Interviewer: What is the target?

Designer: It is a DUF7668 domain-containing protein from Amycolatopsis, possibly just one domain of it. Our partner for it is an 88-residue minibinder.

Interviewer: The target sequence is: MEGRRMEDTAPREVEDLVFQAVSMLVSGDVAGLERWTGGLRMSAAQMRAALDDYDAEFVLPSKPEQMSSTDFYDAAKERPWFRVDTFLRTANGPTDLVLQLDVFQDESGRYTLLVNNIFIP

The starting binder is: SMTEEEIKEEVIEQFLDLVEALLEAGALSEDFINAVSTFVRIAEPMSLDEIEKSLDQLFDKLLQEPGLSEEQKEEVREVRRRLKEMMQ

Modelled complex:
Amino acid sequence: MEGRRMEDTAPREVEDLVFQAVSMLVSGDVAGLERWTGGLRMSAAQMRAALDDYDAEFVLPSKPEQMSSTDFYDAAKERPWFRVDTFLRTANGPTDLVLQLDVFQDESGRYTLLVNNIFIP
Amino acid sequence: SMTEEEIKEEVIEQFLDLVEALLEAGALSEDFINAVSTFVRIAEPMSLDEIEKSLDQLFDKLLQEPGLSEEQKEEVREVRRRLKEMMQ
């Protein structure tokens, strides 16, 4: 079975935002990623440290085929609208280092994306 | 005694009062204001623990703002201490 695609409840614009976040992280633009996402859960320094501790040369896949999961949560409580876990990749394939993003949708339908964690599960 | 939601609302209000005062003083960068705007847009569904984590990041950023005087930094540290006590 091909890798699980995002469900119909996770629109293409969210997939594009996730791909952009991976692209910025892989290219080392943690400062830009922090500016874009607000740095509310991880600062640029914390993102950099997580990448450096893993000590690998990450690459961007040719397409966002490696979305690992998407969860939806009620907006009124302690959880984000939904969470995306994606495994970072090297030239040798996926690693066990996960970029975890939280995606919130406001009343206007605008998506806001946060870098929640970078970790080994 | 205050409920968790009442604490959350009071903490956010006091944080935003501080930000407004510093903004009126011309002390804040556009990047910091954008981070605060993002926080405000998404804070409602956050738990108090998530608010605390986000505010810790925002206070760290605020204390790095080049436009703050030493007097303003001391005010920021005092508000940070007060809000942290409220969330404990």

Where do they meet?

Designer: The binder's second and third helices lie against the target's Gly38 to Ser43 loop, its flanking helices, and a strand surface carrying Phe104, Thr112 and Leu114. All the structures, and every verdict on whether binding rises, falls or holds, come from computation rather than measurement.

Interviewer: The first candidate changes the binder's glutamate 4 to aspartate, in the first helix, where it has no steady target contact. What is predicted for complex formation?

Designer: It is predicted to be essentially unaffected, so the parent sequence, our best so far, stays. Asp4 makes no steady contact either. The binder's Lys53 slips off target Arg41, at no apparent cost.

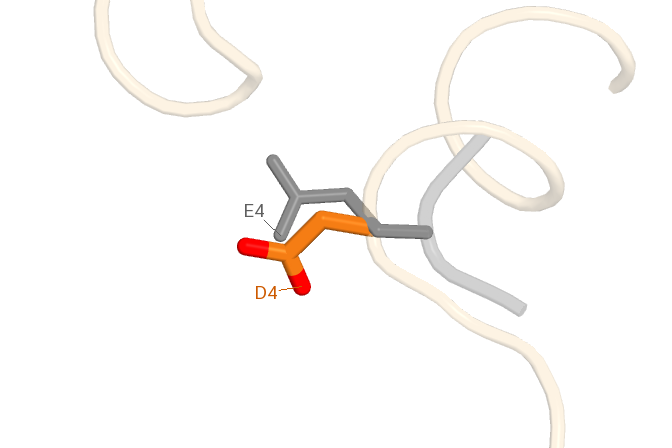
Glutamate 4 to aspartate, with the old side chain gray and the new one orange; target residues, blue in these close-ups, are too distant to appear. Only one of the repeated predictions is pictured each time, with dashes for its possible hydrogen bonds; only those that persist from model to model count as bonds in the text.

Interviewer: Take arginine 41 to glutamine with glutamate 50 to glutamine. The binder's Arg41, in the second helix, hydrogen-bonds to target Thr112 near the like-charged Arg110. Its Glu50, in the third, grazes the target's own Arg41. What happens to binding?

Designer: Predicted binding drops sharply, and no reliable pose emerges. Losing the hydrogen bond or an attraction between opposite charges could be responsible, but the pair can't be separated.

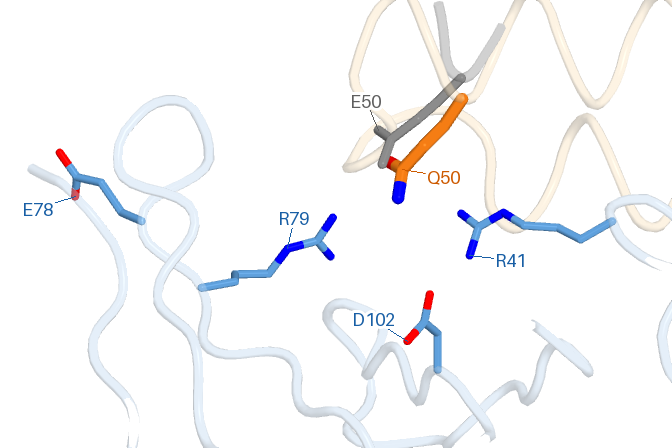
Glutamate 50 to glutamine, with target Arg41, Arg79 and Asp102.

Interviewer: Is binding impaired by glutamate 44 to leucine with serine 54 to tryptophan? Glu44, in the second helix, has no lasting contact, while Ser54, in the third, brushes target Leu40 and Arg41.

Designer: Yes, severely, in the prediction, and the binder's placement becomes uncertain. Tryptophan may be too large beside that loop, though this candidate alone can't assign blame.

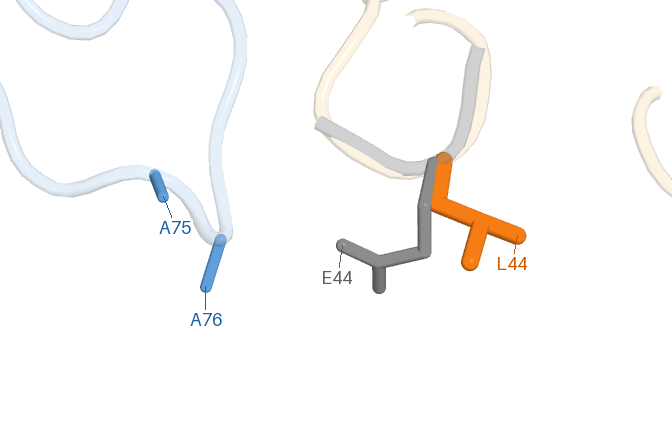
Glutamate 44 to leucine, overlaid on the parent's pose near target Ala75 and Ala76.

Interviewer: Would you expect arginine 41 to tyrosine with glutamate 50 to lysine to help? These are the residues facing target Thr112 and Arg41, respectively.

Designer: No, they should greatly hinder engagement, and there is no dependable pose. Lysine puts a positive charge near the target's arginine, and tyrosine may not reproduce the hydrogen bond. Either could matter.

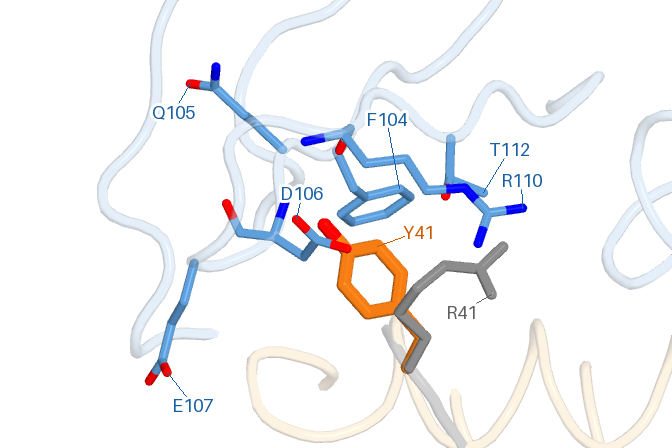
Arginine 41 to tyrosine, overlaid on the parent's pose among target Phe104, Arg110 and Thr112.

Interviewer: How does glutamate 44 to aspartate, at that position without steady contacts, change affinity?

Designer: The prediction leaves it about unchanged. Asp44 only skims target Lys77 and Arg79, probably too loosely for its charge to count. The parent stays.

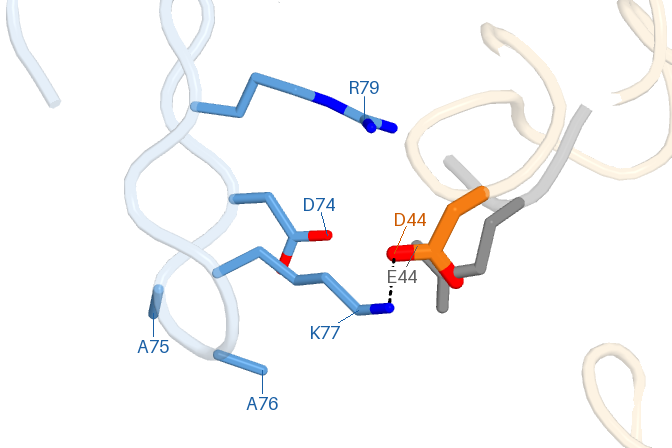
Glutamate 44 to aspartate, near target Lys77 and Arg79.

Interviewer: The binder's Gln57, in the third helix, rests against target Leu40 and Arg41 and hydrogen-bonds to Gln46. What does glutamine 57 to tyrosine do to complex formation?

Designer: It is predicted to be strongly disfavoured, with no settled pose. A rigid ring probably can't match glutamine's combination of a slim fit and a well-placed amide.

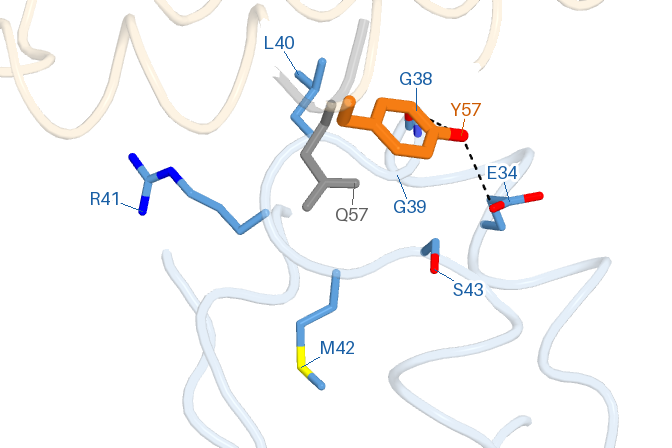
Glutamine 57 to tyrosine, beside the target loop from Gly38 to Ser43.

Interviewer: Its neighbour Leu58 also leans on target Leu40. What happens to binding with leucine 58 to phenylalanine?

Designer: Modelled binding decreases, and the pose is uncertain. Both side chains are hydrophobic, so shape or size is the likelier problem.

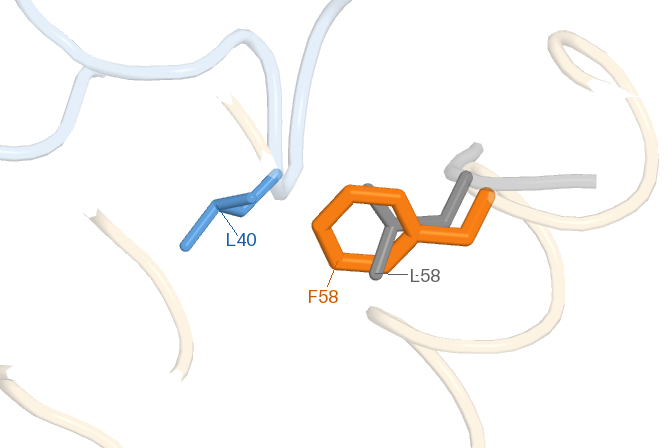
Leucine 58 to phenylalanine, next to target Leu40.

Interviewer: Is binding impaired by arginine 41 to serine with serine 54 to glycine? They alter the partner of target Thr112 and the light touch on target Leu40 and Arg41.

Designer: Yes, it is predicted to be badly impaired, without a trustworthy pose. Serine has little of arginine's reach and glycine tends to loosen helices, so both are suspects.

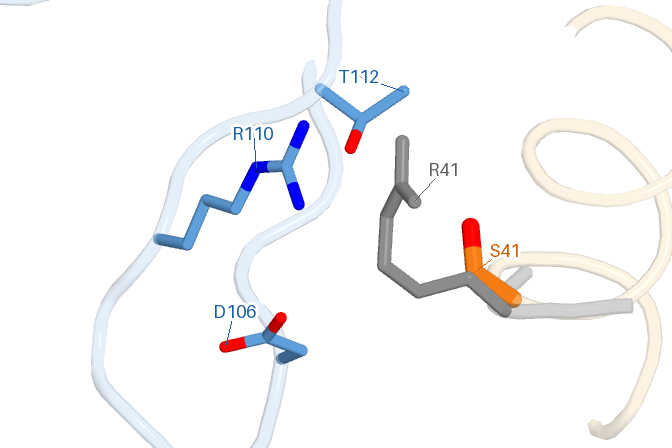
Arginine 41 to serine, overlaid on the parent's pose near target Asp106, Arg110 and Thr112.

Interviewer: Would arginine 41 to glutamine help alongside glutamate 44 to leucine? Of the two old residues, only the arginine holds a contact, with target Thr112.

Designer: No, it should hinder engagement, though less than either earlier pair containing these edits. The pose is again unreliable. Suspicion grows around losing the arginine, but leucine could contribute.

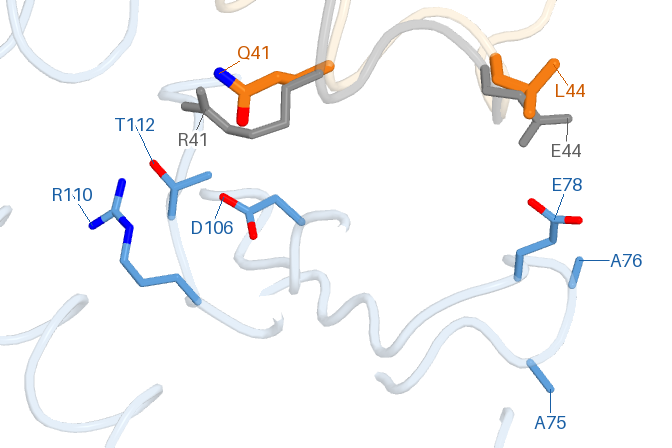
Arginine 41 to glutamine and glutamate 44 to leucine, with target Ala76, Arg110 and Thr112.

Interviewer: How does glutamate 44 to serine, removing the charge from that unengaged side chain, affect affinity?

Designer: It probably leaves computed affinity unchanged, and the parent stays. Ser44 just grazes target Lys77 and Arg79, and the binder's Arg41 is no longer close to target Arg110. An acid seems unnecessary at 44.

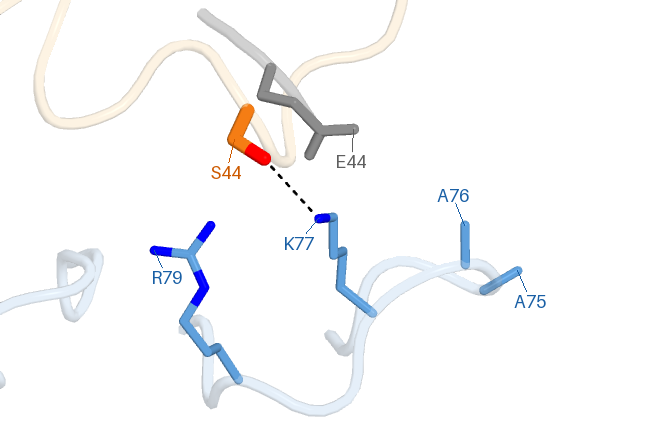
Glutamate 44 to serine, near target Lys77 and Arg79.

Interviewer: Now glutamate 50 to arginine alone, where the binder lightly touches target Arg41. What about complex formation?

Designer: It is predicted to be heavily disfavoured, with no convincing pose. Glu50 may supply an attraction that its slight contact understates. That would fit the glutamine and lysine candidates too, since both removed the negative charge.

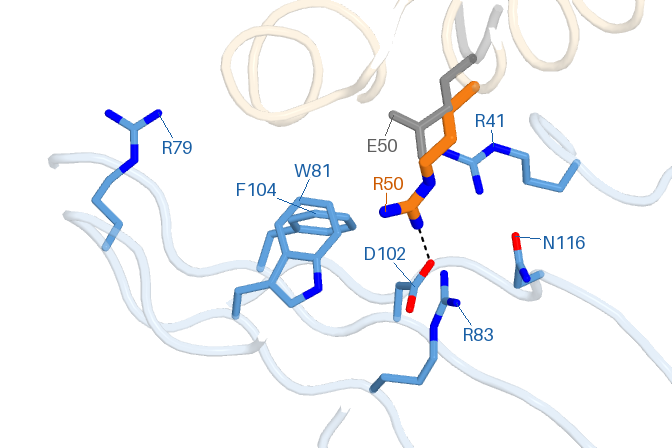
Glutamate 50 to arginine, with target Arg41, Arg79, Arg83 and Asp102.

Interviewer: What happens to binding with serine 54 to tryptophan by itself, at that light contact with target Leu40 and Arg41?

Designer: Predicted binding falls steeply, and no pose is dependable. Tryptophan is therefore enough to explain the earlier result with Leu44. There is probably little room here.

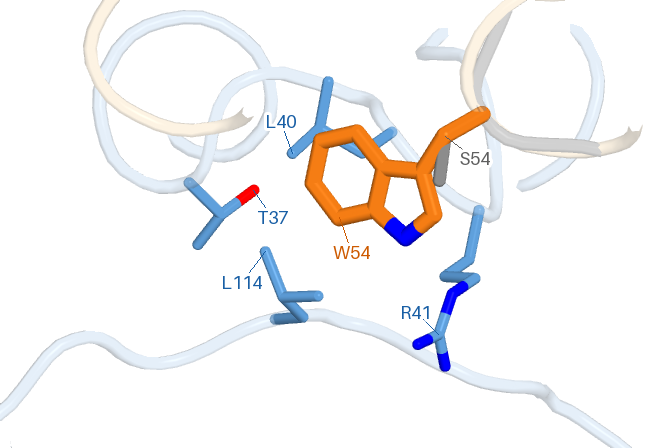
Serine 54 to tryptophan, overlaid on the parent's pose by target Thr37, Leu40 and Arg41.

Interviewer: The binder's Ala35, in the second helix, sits against target Gly38. Is binding impaired by alanine 35 to glutamate?

Designer: Yes, greatly, according to the model, which finds no secure pose. Alanine against glycine allows a close approach, which a long, charged side chain would likely prevent.

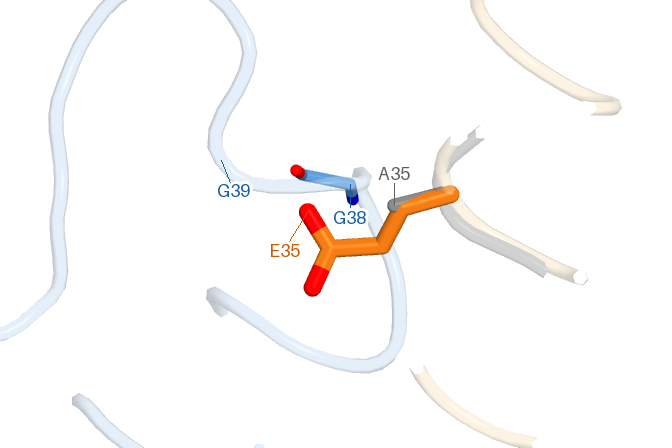
Alanine 35 to glutamate, overlaid on the parent's pose by target Gly38 and Gly39.

Interviewer: One turn along, the binder's Thr38 makes glancing contact with target Thr37, Leu40 and Thr112. Would you expect threonine 38 to isoleucine to help?

Designer: Yes, it should help a great deal, and this becomes the parent sequence. Ile38 nestles against target Thr37, and the binder's Asn34 gains a hydrogen bond to the backbone of target Arg35, while its Lys53 comes off target Arg41. Isoleucine keeps threonine's branched shape but is larger and nonpolar, so it plausibly fills the space better.

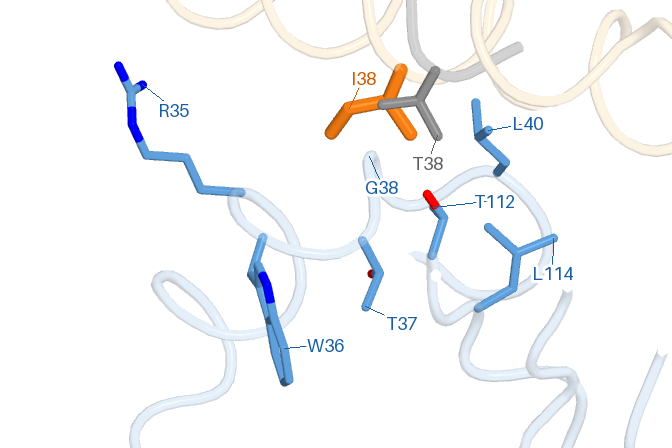
Threonine 38 to isoleucine, among target Arg35, Thr37, Leu40 and Thr112.

Interviewer: In that parent, Ile42 of the second helix contacts target Leu40, Phe104, Thr112 and Leu114. How does isoleucine 42 to leucine change affinity?

Designer: Predicted affinity is much the same, so Ile42 stays. Leucine gives up Leu40 but keeps the rest, and the binder's Arg41 now also leans on target Thr112. This largely hydrophobic patch seems to accept either shape.

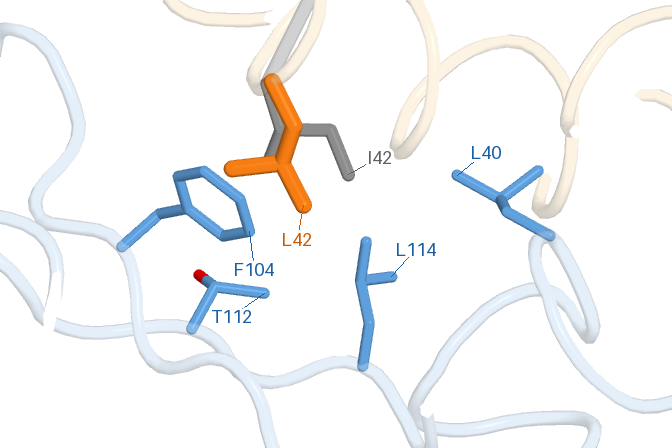
Isoleucine 42 to leucine, against target Leu40, Phe104, Thr112 and Leu114.

Interviewer: The binder's Gln57 now hydrogen-bonds to both target Gln46 and the backbone of target Arg41, while lying against Leu40 and Arg41. What does glutamine 57 to glutamate do to complex formation?

Designer: It is predicted to be disfavoured. Glu57 keeps the packing but loses both hydrogen bonds. Glutamate has nearly the same shape but lacks the amide's donor, which is probably what this site needs.

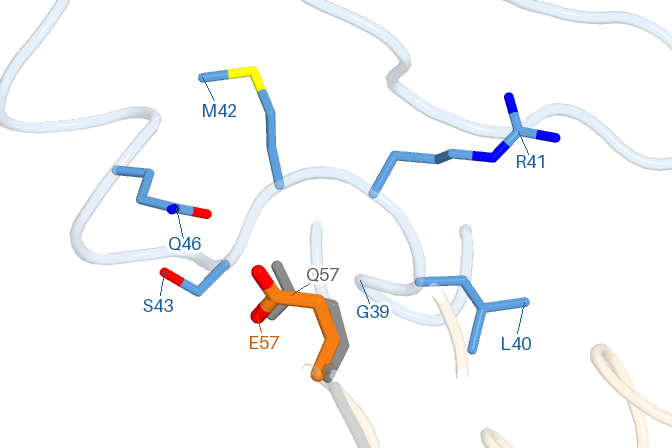
Glutamine 57 to glutamate, with target Leu40, Arg41 and Gln46.

Interviewer: Consider proline 45 to glutamine with lysine 53 to isoleucine. Pro45, in the second helix, now rests on target Phe104, and Lys53, in the third, brushes target Leu40. What happens to binding?

Designer: Predicted binding increases, and both edits join the parent sequence. Gln45 still rests on Phe104, while Ile53 only skims target Leu40 and Arg41, so the contacts don't explain the gain. Replacing proline might ease the helix, and removing a positive charge near the target's arginine might help, but neither edit can take the credit alone.

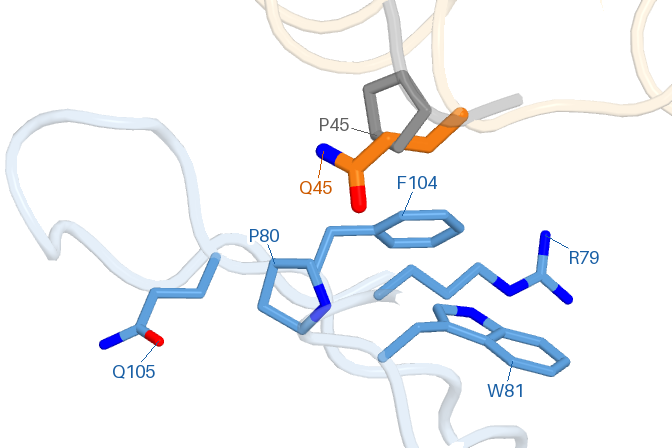
Proline 45 to glutamine, near target Arg79, Trp81 and Phe104.

Interviewer: Is binding impaired by glutamine 57 to asparagine? Gln57 has the same contacts with target Leu40, Arg41 and Gln46.

Designer: Yes, it is predicted to be impaired. Asn57 hydrogen-bonds to the backbone of target Gly39, Leu40 and Arg41 and still touches Leu40, but loses Gln46 and the packing on Arg41. The binder's Asp31 also loses its salt bridge to target Arg35. Taken with tyrosine and glutamate, this suggests that both the amide and its reach matter.

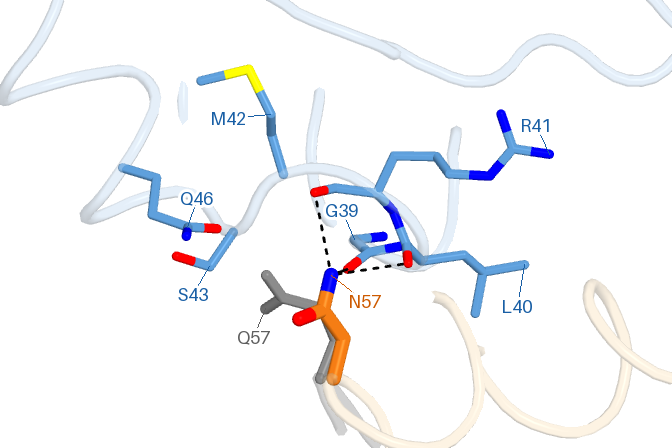
Glutamine 57 to asparagine, with target Gly39, Leu40, Arg41 and Gln46.

Interviewer: Would arginine 41 to glutamate with isoleucine 42 to phenylalanine help? The binder's Arg41 lies along target Arg110, despite their like charges, and hydrogen-bonds to Thr112. Its Ile42 covers target Phe104, Thr112 and Leu114.

Designer: No, they should hinder engagement severely. Phe42 keeps those contacts and adds target Trp81, and the binder's Gln45 gains hydrogen bonds involving the backbone at target Lys77 and Arg79. But Glu41 loses the arginine's contacts and sits near target Asp106, while the binder's Glu44 approaches target Glu78. Repulsion between these acids may outweigh the additions, though the larger ring could also be at fault.

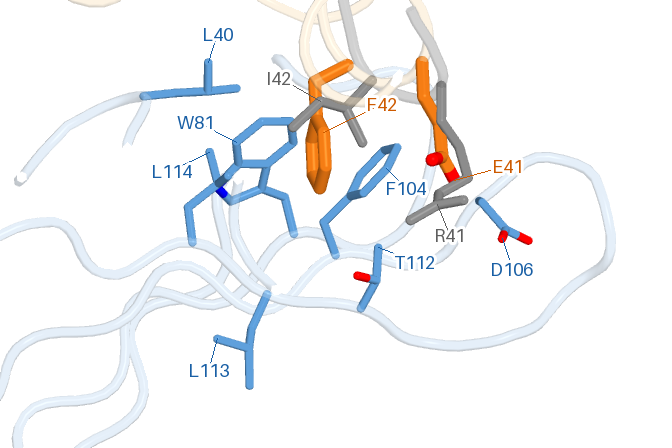
Arginine 41 to glutamate and isoleucine 42 to phenylalanine, with target Trp81, Phe104, Asp106 and Thr112.

Interviewer: Which design comes out best overall?

Designer: The one carrying threonine 38 to isoleucine, proline 45 to glutamine and lysine 53 to isoleucine. It is predicted to bind far better than the starting binder, with a confidently modelled interface.

Its sequence is: SMTEEEIKEEVIEQFLDLVEALLEAGALSEDFINAVSIFVRIAEQMSLDEIEISLDQLFDKLLQEPGLSEEQKEEVREVRRRLKEMMQ

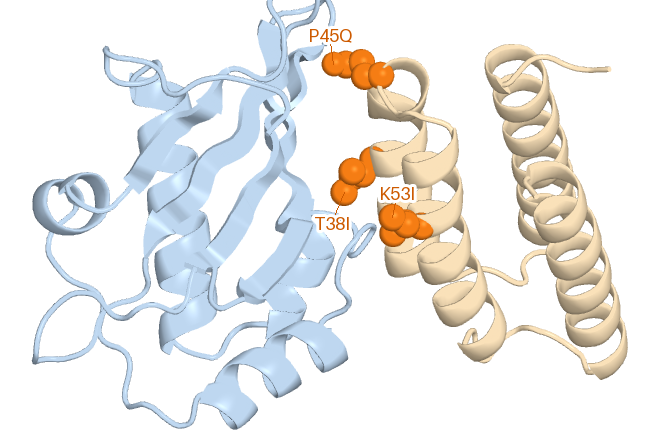
The final complex, with the target pale blue, the binder pale orange and the changed side chains as orange spheres.

Interviewer: What does this target want from a binder?

Designer: On the second helix, the predictions favour a small Ala35 against target Gly38, a nonpolar Ile38 against Thr37, and isoleucine or leucine at 42 over Phe104, Thr112 and Leu114. They favour keeping the binder's Arg41 for its bond to target Thr112, although it was only ever replaced alongside another edit. Gln45 and Ile53 are supported as a pair, and position 44 tolerates aspartate or serine.

On the third helix, they favour Gln57 for its amide and length, an acidic Glu50 forming a salt bridge with target Arg41, and a small Ser54 hydrogen-bonding to the backbone of target Leu40. The binder's Phe39 and Leu58 also pack around that leucine, while its Asp31 and Lys61 pair with target Arg35 and Glu34, though of these only Leu58 was varied.

The predictions argue against a positive charge at 50, a long acid at 35, and aromatic rings at 54, 57 or 58, where the target's loop appears to need a close fit.